# Designing a minibinder for the chemotaxis protein CheW

The target is the chemotaxis protein CheW from the Bacteroidota/Chlorobiota group.

Target sequence: MTQVLCLTFEVGENRYAIDANEIIEVVPLVNFTTFPKAPSYFAGRFNYRGEIVPVLDLKDLMMSFQTKMYLSTRIIVVKYETDGEIHQLGLLGEKVMDIIRIRDDELQDPGLITEETRYLGRLINLKSGVVQLITVKELIPPFVRESLFRDVKED

Starting binder sequence: SDVMIRLKIYFIRFINGKLTKEELLEAMVEALSDYYGGDIDDDDVDFDELIEELKALDDLDERAVVKLVNKYVKKELQ

This is the structural model for those sequences.
Amino acid sequence: MTQVLCLTFEVGENRYAIDANEIIEVVPLVNFTTFPKAPSYFAGRFNYRGEIVPVLDLKDLMMSFQTKMYLSTRIIVVKYETDGEIHQLGLLGEKVMDIIRIRDDELQDPGLITEETRYLGRLINLKSGVVQLITVKELIPPFVRESLFRDVKED
Amino acid sequence: SDVMIRLKIYFIRFINGKLTKEELLEAMVEALSDYYGGDIDDDDVDFDELIEELKALDDLDERAVVKLVNKYVKKELQ
Repeated sequence: MTQVLCLTFEVGENRYAIDANEIIEVVPLVNFTTFPKAPSYFAGRFNYRGEIVPVLDLKDLMMSFQTKMYLSTRIIVVKYETDGEIHQLGLLGEKVMDIIRIRDDELQDPGLITEETRYLGRLINLKSGVVQLITVKELIPPFVRESLFRDVKED
Repeated sequence: SDVMIRLKIYFIRFINGKLTKEELLEAMVEALSDYYGGDIDDDDVDFDELIEELKALDDLDERAVVKLVNKYVKKELQ
């Protein structure tokens, strides 16, 4: 039986989970520097332990509503692999909840998946409600991947 | 709590071979110092015992993790 520990969090009224092996750290909200004319779901960049890390607003990406910047808002710093390189990516989460263990036999196939929601994975039906897995590598559309990380790595 | 989530993430990375034991201990000291609101050093915590009991948990339930943390941190810090 395959088991994976996942961090659960909320985006809007929905609950999601990310494989904890993808996660580097969960940090408090900080001020971002923004780019002019970037897609709205690109919240900005911040200094994470000496590295400039881009931040993705998951609520904006998923629902077209920007995440509210409360004191409880967190940045989930994840590993992001593209073109054979490993980068760091921040994800805005409105409410980080807990780490849960997910067994393969608890997973159910998603219903409707579109091109714009390719990052949505299988679901788990918990007593506390439904949680849907996110595939981190699918979060960033291909057409922005190269420019997003090239700028933050070259000082 | 957010601090306990940080501790859990570092522990998971350690058991999956992504951190050395030394890196885990440094991260745990930092997290626990934030949690108790004071300076914690290596001598304030029985890390080897804490790590072994964390490995034995079925999941990393918040109450269970906090209970183990409190068990292995010196009482005067709590």

All structures and binding changes described here are computed predictions, not measurements.

## Helix 1 and its surroundings

How does the starting binder fare with lysine in place of Asp2 and arginine in place of Lys18?

Result: It comes out far behind in the prediction. Asp2, in helix 1, forms a salt bridge with the target's Arg74, while Lys18, in a loop, lies near the target's Lys79. Positive charge now faces positive charge at both sites, a plausible cause, although the variant yields no reliable complex to inspect.

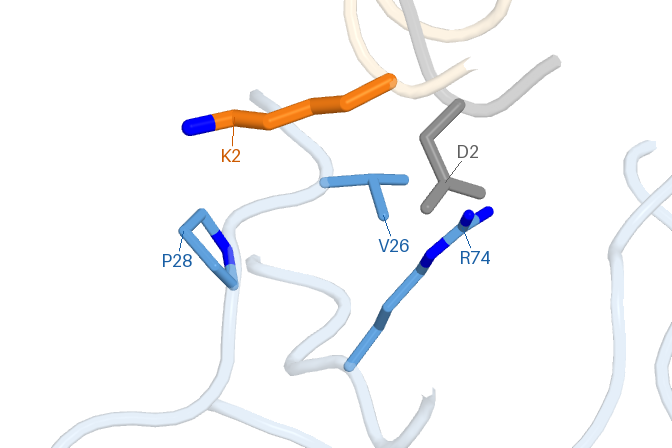
Lysine (orange) in place of binder Asp2 (gray), with the target's Val26, Pro28 and Arg74 in blue. Only one of the repeated predictions is pictured each time, with dashes for its possible hydrogen bonds; the discussion ignores those that don't recur across predictions.

What happens with leucine in place of both Ile5 and Arg13 in binder helix 1?

Result: This is a predicted loss. Ile5 lightly brushes a mostly nonpolar target patch including Leu7, Val26 and Val96, and Arg13 rests against the target's Ile24. The variant's placement is uncertain, and either replacement could be responsible.

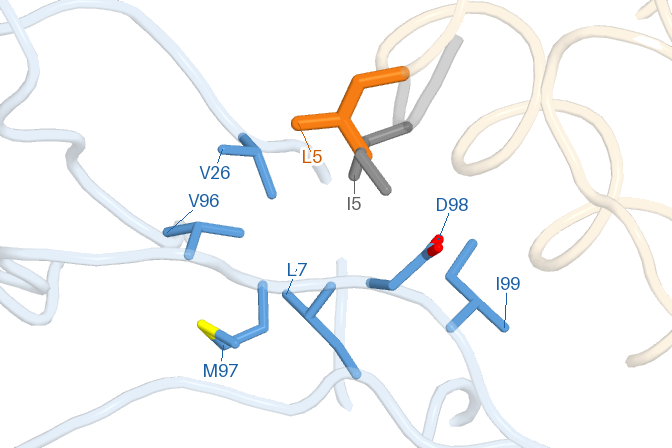
Leucine in place of binder Ile5, with target residues including Leu7, Val26 and Val96.

What is the effect of valine in place of the binder's Lys8?

Result: It is predicted to be damaging. Lys8 pairs with the target's Asp98 and lies against its Ile99. Valine cannot form the salt bridge and may be too short to offer much packing in exchange, though no dependable structure shows this.

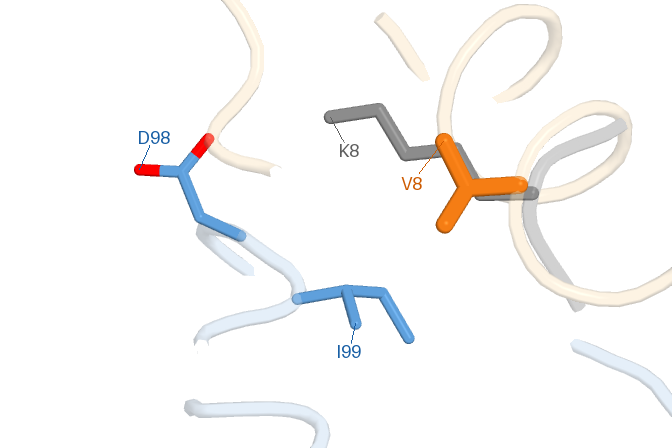
Valine in place of binder Lys8, with the target's Asp98 and Ile99.

How does the binder respond to phenylalanine in place of Lys8 and, in helix 2, tyrosine in place of Ala27?

Result: It comes out ahead in the prediction and becomes the working design, the base for further replacements. Phe8 gives up the salt bridge to the target's Asp98 but packs against its Leu5 and Ile99, nonpolar partners that suit an aromatic ring. Tyr27 reaches the target's Arg49, whereas alanine has no lasting contact. Neither replacement can take the credit alone.

Elsewhere, binder Arg6 gains contacts with the target's Val26 backbone and Pro28, and binder Ile12 loses its packing against the target's Ala20 and Ile99. Binder Lys18 no longer sits close to the target's Lys79, but binder Glu30 approaches the target's similarly charged Glu25.

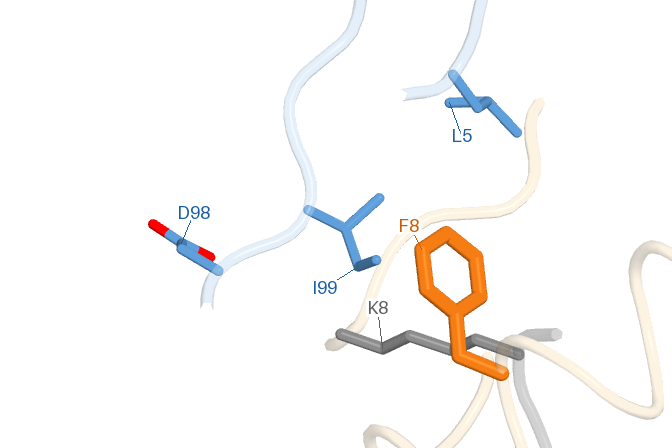
Phenylalanine in place of binder Lys8, with the target's Leu5, Asp98 and Ile99.

## The contact face and its supporting helices

What does leucine in place of Phe11 do to the working design?

Result: The predicted loss is large. Although it belongs to helix 1, Phe11 has no persistent contact with CheW, so contacts do not explain the outcome. The variant cannot be placed reliably on the target.

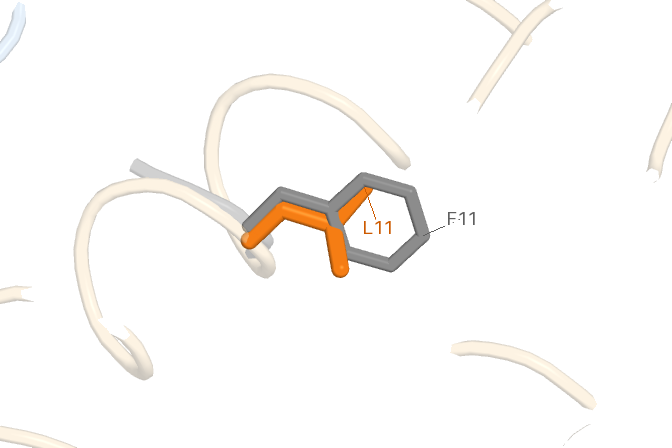
Leucine in place of binder Phe11.

What follows from lysine in place of Leu25, in binder helix 2, and glycine in place of Glu49, in helix 3?

Result: The pair is predicted to be very damaging. Neither original residue steadily engages CheW, and no convincing complex emerges. The fold may suffer, since a charge replaces a nonpolar side chain and glycine tends to loosen helices.

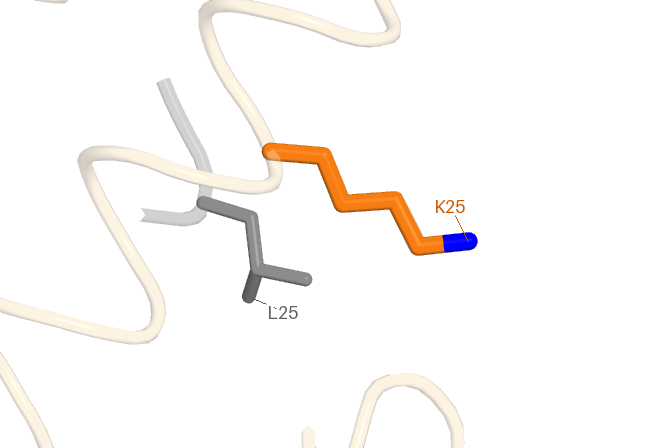
Lysine in place of binder Leu25.

How does the binder fare with leucine in place of both Tyr10 and Phe11?

Result: It falls behind the working design in the prediction. Tyr10 hydrogen-bonds to the target's Glu25 and packs against it; leucine, lacking a hydroxyl, only grazes it. Position 11 has no steady contact either way. The lost bond may matter, but Leu11 alone is already unfavorable in this design.

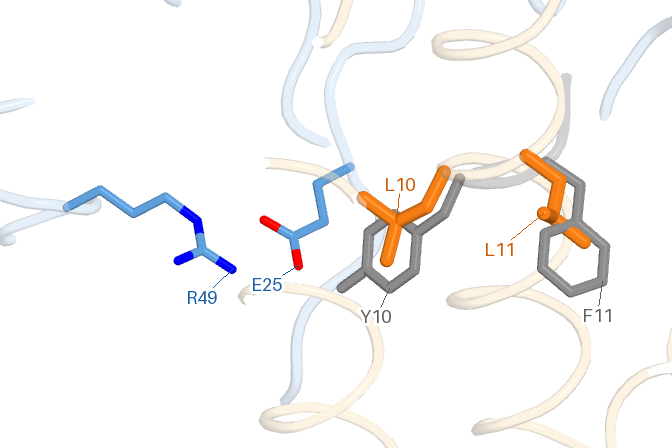
Leucines in place of binder Tyr10 and Phe11, with the target's Glu25 and Arg49.

What about methionine in place of Arg6 and tyrosine in place of Phe8 in the binder?

Result: Together they bring a large predicted loss. Arg6 hydrogen-bonds to the backbone of the target's Val26 and lies against Val26 and Pro28. Methionine's side chain cannot donate that bond, and tyrosine would bring a polar hydroxyl toward the target's Leu5 and Ile99. With no trustworthy arrangement for the variant, both explanations are tentative.

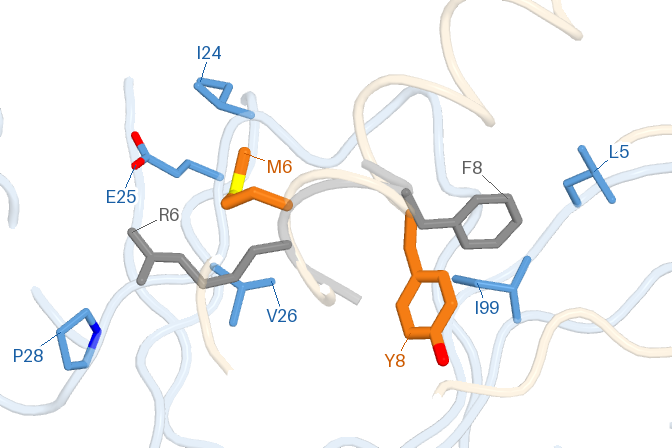
Methionine in place of binder Arg6 and tyrosine in place of Phe8, with target residues including Leu5, Val26, Pro28 and Ile99.

What does glycine in place of the binder's Glu49 do alone?

Result: It comes out behind in the prediction. Glu49 has no regular target partner and the variant's docking is uncertain, so a less stable helix 3 is only a possible reason. The larger loss alongside Lys25 suggests that the lysine adds harm of its own.

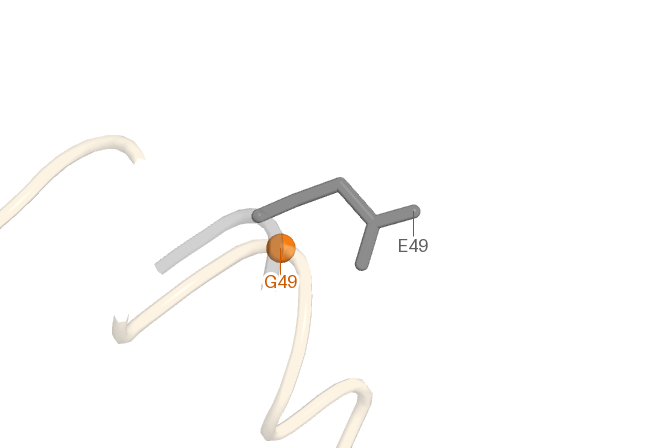
Glycine in place of binder Glu49.

How do leucine in place of Phe8 and isoleucine in place of Leu60, a loop residue, affect the binder?

Result: They are predicted to be damaging. Leucine offers less surface than Phe8 to the target's Leu5 and Ile99. Leu60 has a backbone hydrogen bond with the target's Arg101, which isoleucine might disturb by reshaping the loop. The modelled complex is too uncertain to settle either idea.

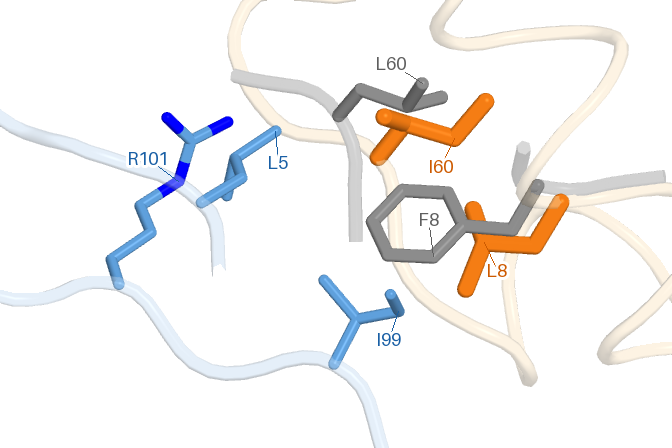
Leucine in place of binder Phe8 and isoleucine in place of Leu60, with the target's Leu5, Ile99 and Arg101.

## The loops and neighboring helices

What is the effect of glutamate in place of the binder's Lys18?

Result: This is a large predicted gain, and the variant becomes the working design. Lys18 has no steady contact in the preceding design, whereas Glu18 forms a salt bridge with the target's Lys79. Complementary charge probably explains the gain, which comes even though binder Arg6 loses its hydrogen bond to the target's Val26 and its packing against Pro28.

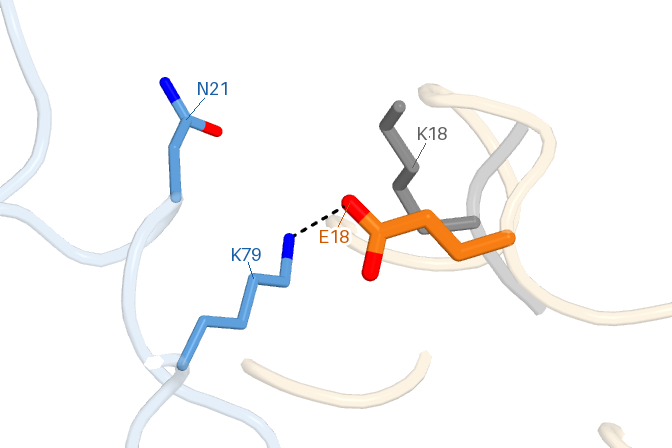
Glutamate in place of binder Lys18, with the target's Asn21 and Lys79.

How does this design fare with phenylalanine in place of Leu24, in helix 2, and glutamate in place of Asp59, in a loop?

Result: It comes out far behind in the prediction. Neither side chain at position 24 keeps contact with CheW, and either acid at position 59 only skims the target's Arg101. The contacts leave the loss unexplained.

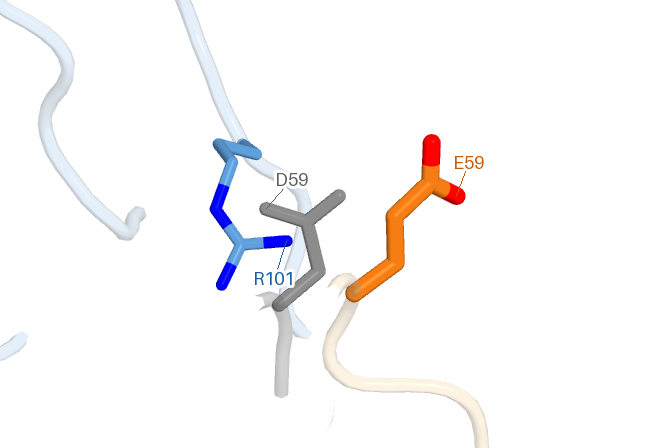
Glutamate in place of binder Asp59 near the target's Arg101, with the old binder overlaid on the new pose.

What if the binder combines glutamate in place of Asp59 with leucine in place of Phe11?

Result: The pair is predicted to be tolerated, finishing about level, and is not carried forward. Contacts at both positions are essentially unchanged. Given its earlier loss, Leu11 seems to depend on context, perhaps on Glu18 or Glu59.

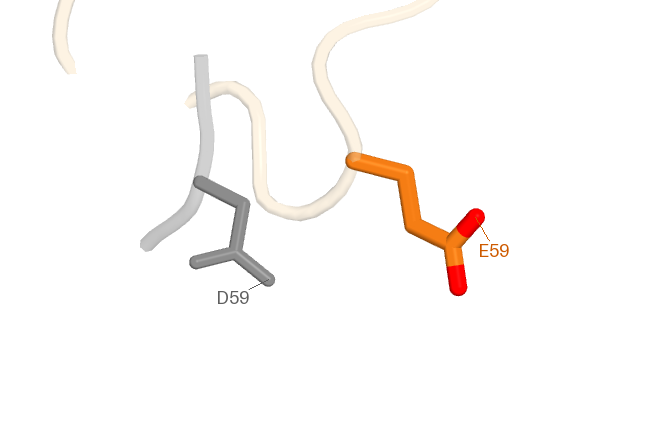
Glutamate in place of binder Asp59, with the old binder overlaid on the new pose.

What happens with threonine in place of Ile9 in binder helix 1?

Result: A large predicted loss follows. Ile9 packs against the target's Ile23 and Ile99; threonine keeps only Ile23, and binder Ile12 loses the target's Leu5. New packing by binder Ile5, Phe8 and Asp59, against the target's Val26, Ala20 and Arg101 respectively, does not compensate. A smaller, polar side chain apparently suits this hydrophobic surface poorly.

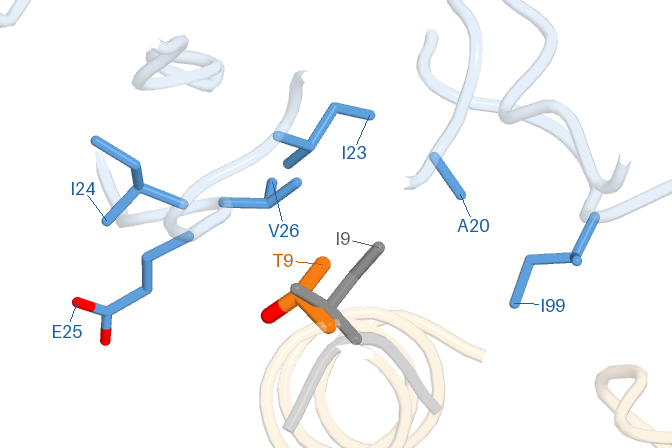
Threonine in place of binder Ile9, with target residues including Ile23 and Ile99.

What does phenylalanine in place of the binder's Leu24 do by itself?

Result: It is predicted to be severely damaging, enough to account for the earlier loss alongside Glu59. Neither side chain holds a target contact, so the ring may instead fit badly within the binder.

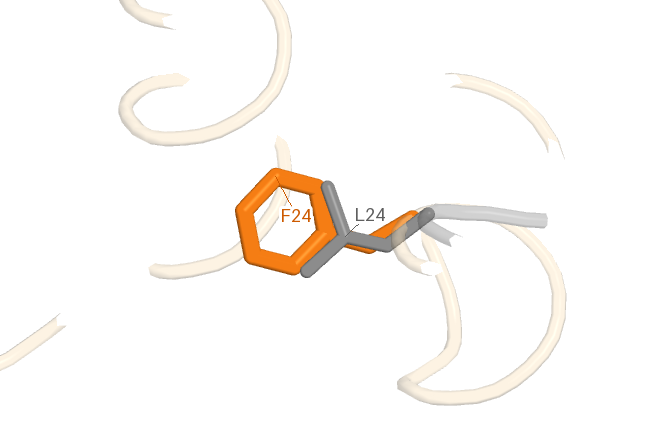
Phenylalanine in place of binder Leu24.

How does proline in place of Asp42, in a binder loop, compare with the working design?

Result: The prediction puts it behind. Neither residue steadily touches CheW, so contacts give no explanation; proline may restrict the loop unfavorably.

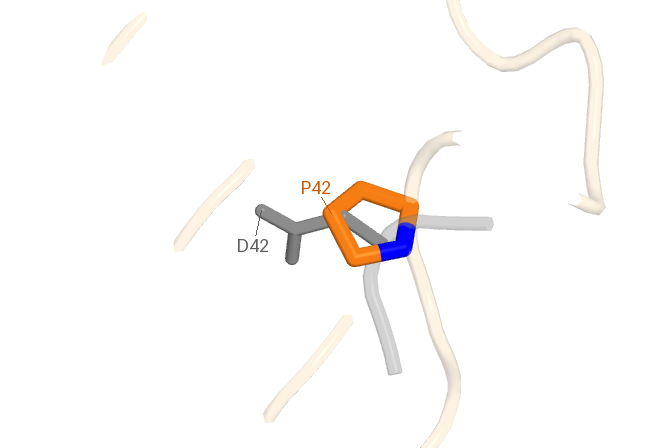
Proline in place of binder Asp42.

## The N-terminal turns of helix 1

What comes of tyrosine in place of the binder's Arg6?

Result: The variant lands far behind in the prediction. In the working design, Arg6 makes only glancing contact with the target's Glu25 and Val26. A rigid ring may fit poorly here, or positive charge near Glu25 may help, but there is no reliable complex to confirm either.

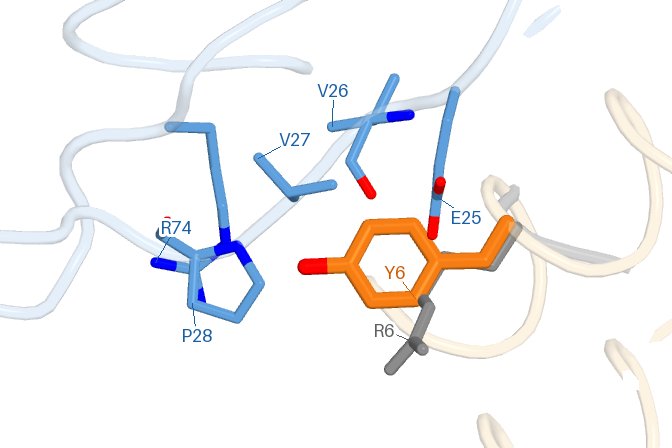
Tyrosine in place of binder Arg6, with target residues including Glu25, Val26 and Pro28.

How does the binder respond to asparagine in place of Asp2 and tyrosine in place of Phe8?

Result: It suffers a large predicted loss. Neutral Asn2 gives up the salt bridge to the target's Arg74, and Tyr8 keeps the target's Ile99 but loses Leu5. Either could be costly, and a new salt bridge from binder Arg6 to the target's Glu25 does not rescue the pair.

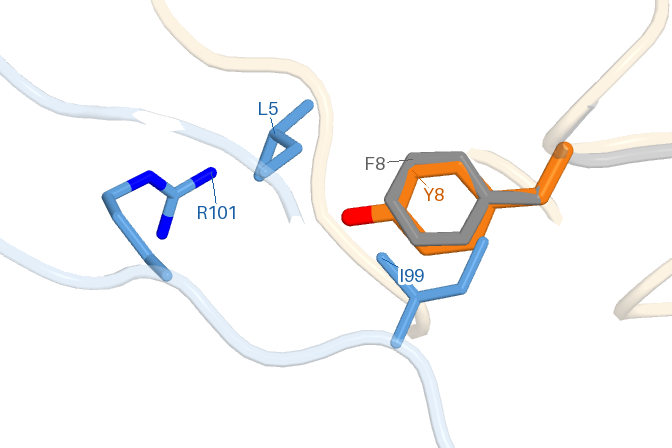
Tyrosine in place of binder Phe8, with the target's Leu5, Ile99 and Arg101.

What is the effect of tyrosine in place of the binder's Ile5?

Result: It is predicted to be strongly damaging. Tyrosine retains the packing against the target's Leu7 and Val96 and adds Ile99. However, binder Ile9 loses the target's Ile99, and binder Ile12 loses the target's Leu5. The bulkier ring seems to gain its contact at its neighbors' expense.

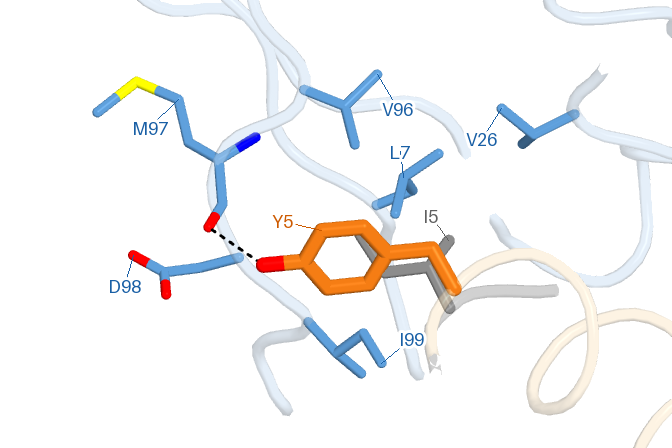
Tyrosine in place of binder Ile5, with target residues including Leu7, Val96 and Ile99.

## The whole interface

The best design carries phenylalanine in place of Lys8, glutamate in place of Lys18 and tyrosine in place of Ala27. It comes out far ahead of the start in the prediction, with a confidently modelled interface.

Final binder sequence: SDVMIRLFIYFIRFINGELTKEELLEYMVEALSDYYGGDIDDDDVDFDELIEELKALDDLDERAVVKLVNKYVKKELQ

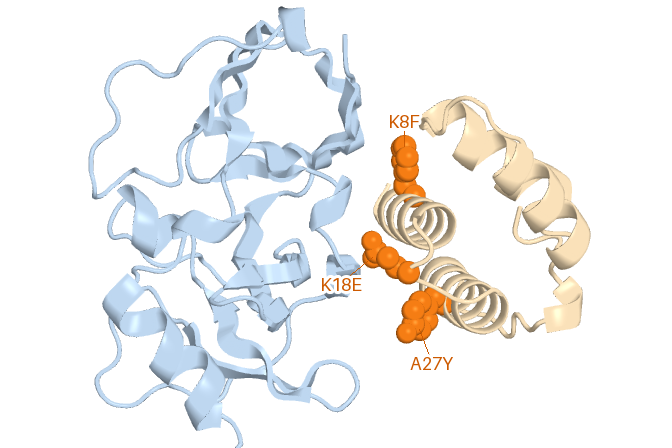
The final complex, with CheW pale blue, the binder pale orange and side chains that differ from the start as orange spheres.

The predictions favor a nonpolar face on binder helix 1 laid against CheW's strands: Ile5 on the target's Leu7 and Val96, Phe8 on its Leu5 and Ile99, Ile9 on its Ile23 and Ile99, and Ile12 on its Leu5.

Around that face, they favor complementary polar groups, most clearly an acid at binder position 18 opposite the target's Lys79. The best design also pairs Asp2 with the target's Arg74, and sets aromatic Tyr27 and acidic Glu30 against the target's Arg49. Hydrogen bonds join binder Tyr10, Arg13 and Asn16 to the target's Glu25, Ile24 backbone and Asn21, respectively, and a backbone bond links binder Leu60 with the target's Arg101. Binder Glu30 and Glu62 remain near the target's acidic Glu25 and Asp98, at an untested cost.

In the binder, the predictions argue against tyrosine at position 5 or 6, valine at 8 and threonine at 9, and, less directly, against tyrosine at 8 or losing the acid at 2. They also favor keeping Leu24, Leu25, Asp42 and Glu49, where added bulk, added charge or altered backbone flexibility appears costly even without a steady target contact.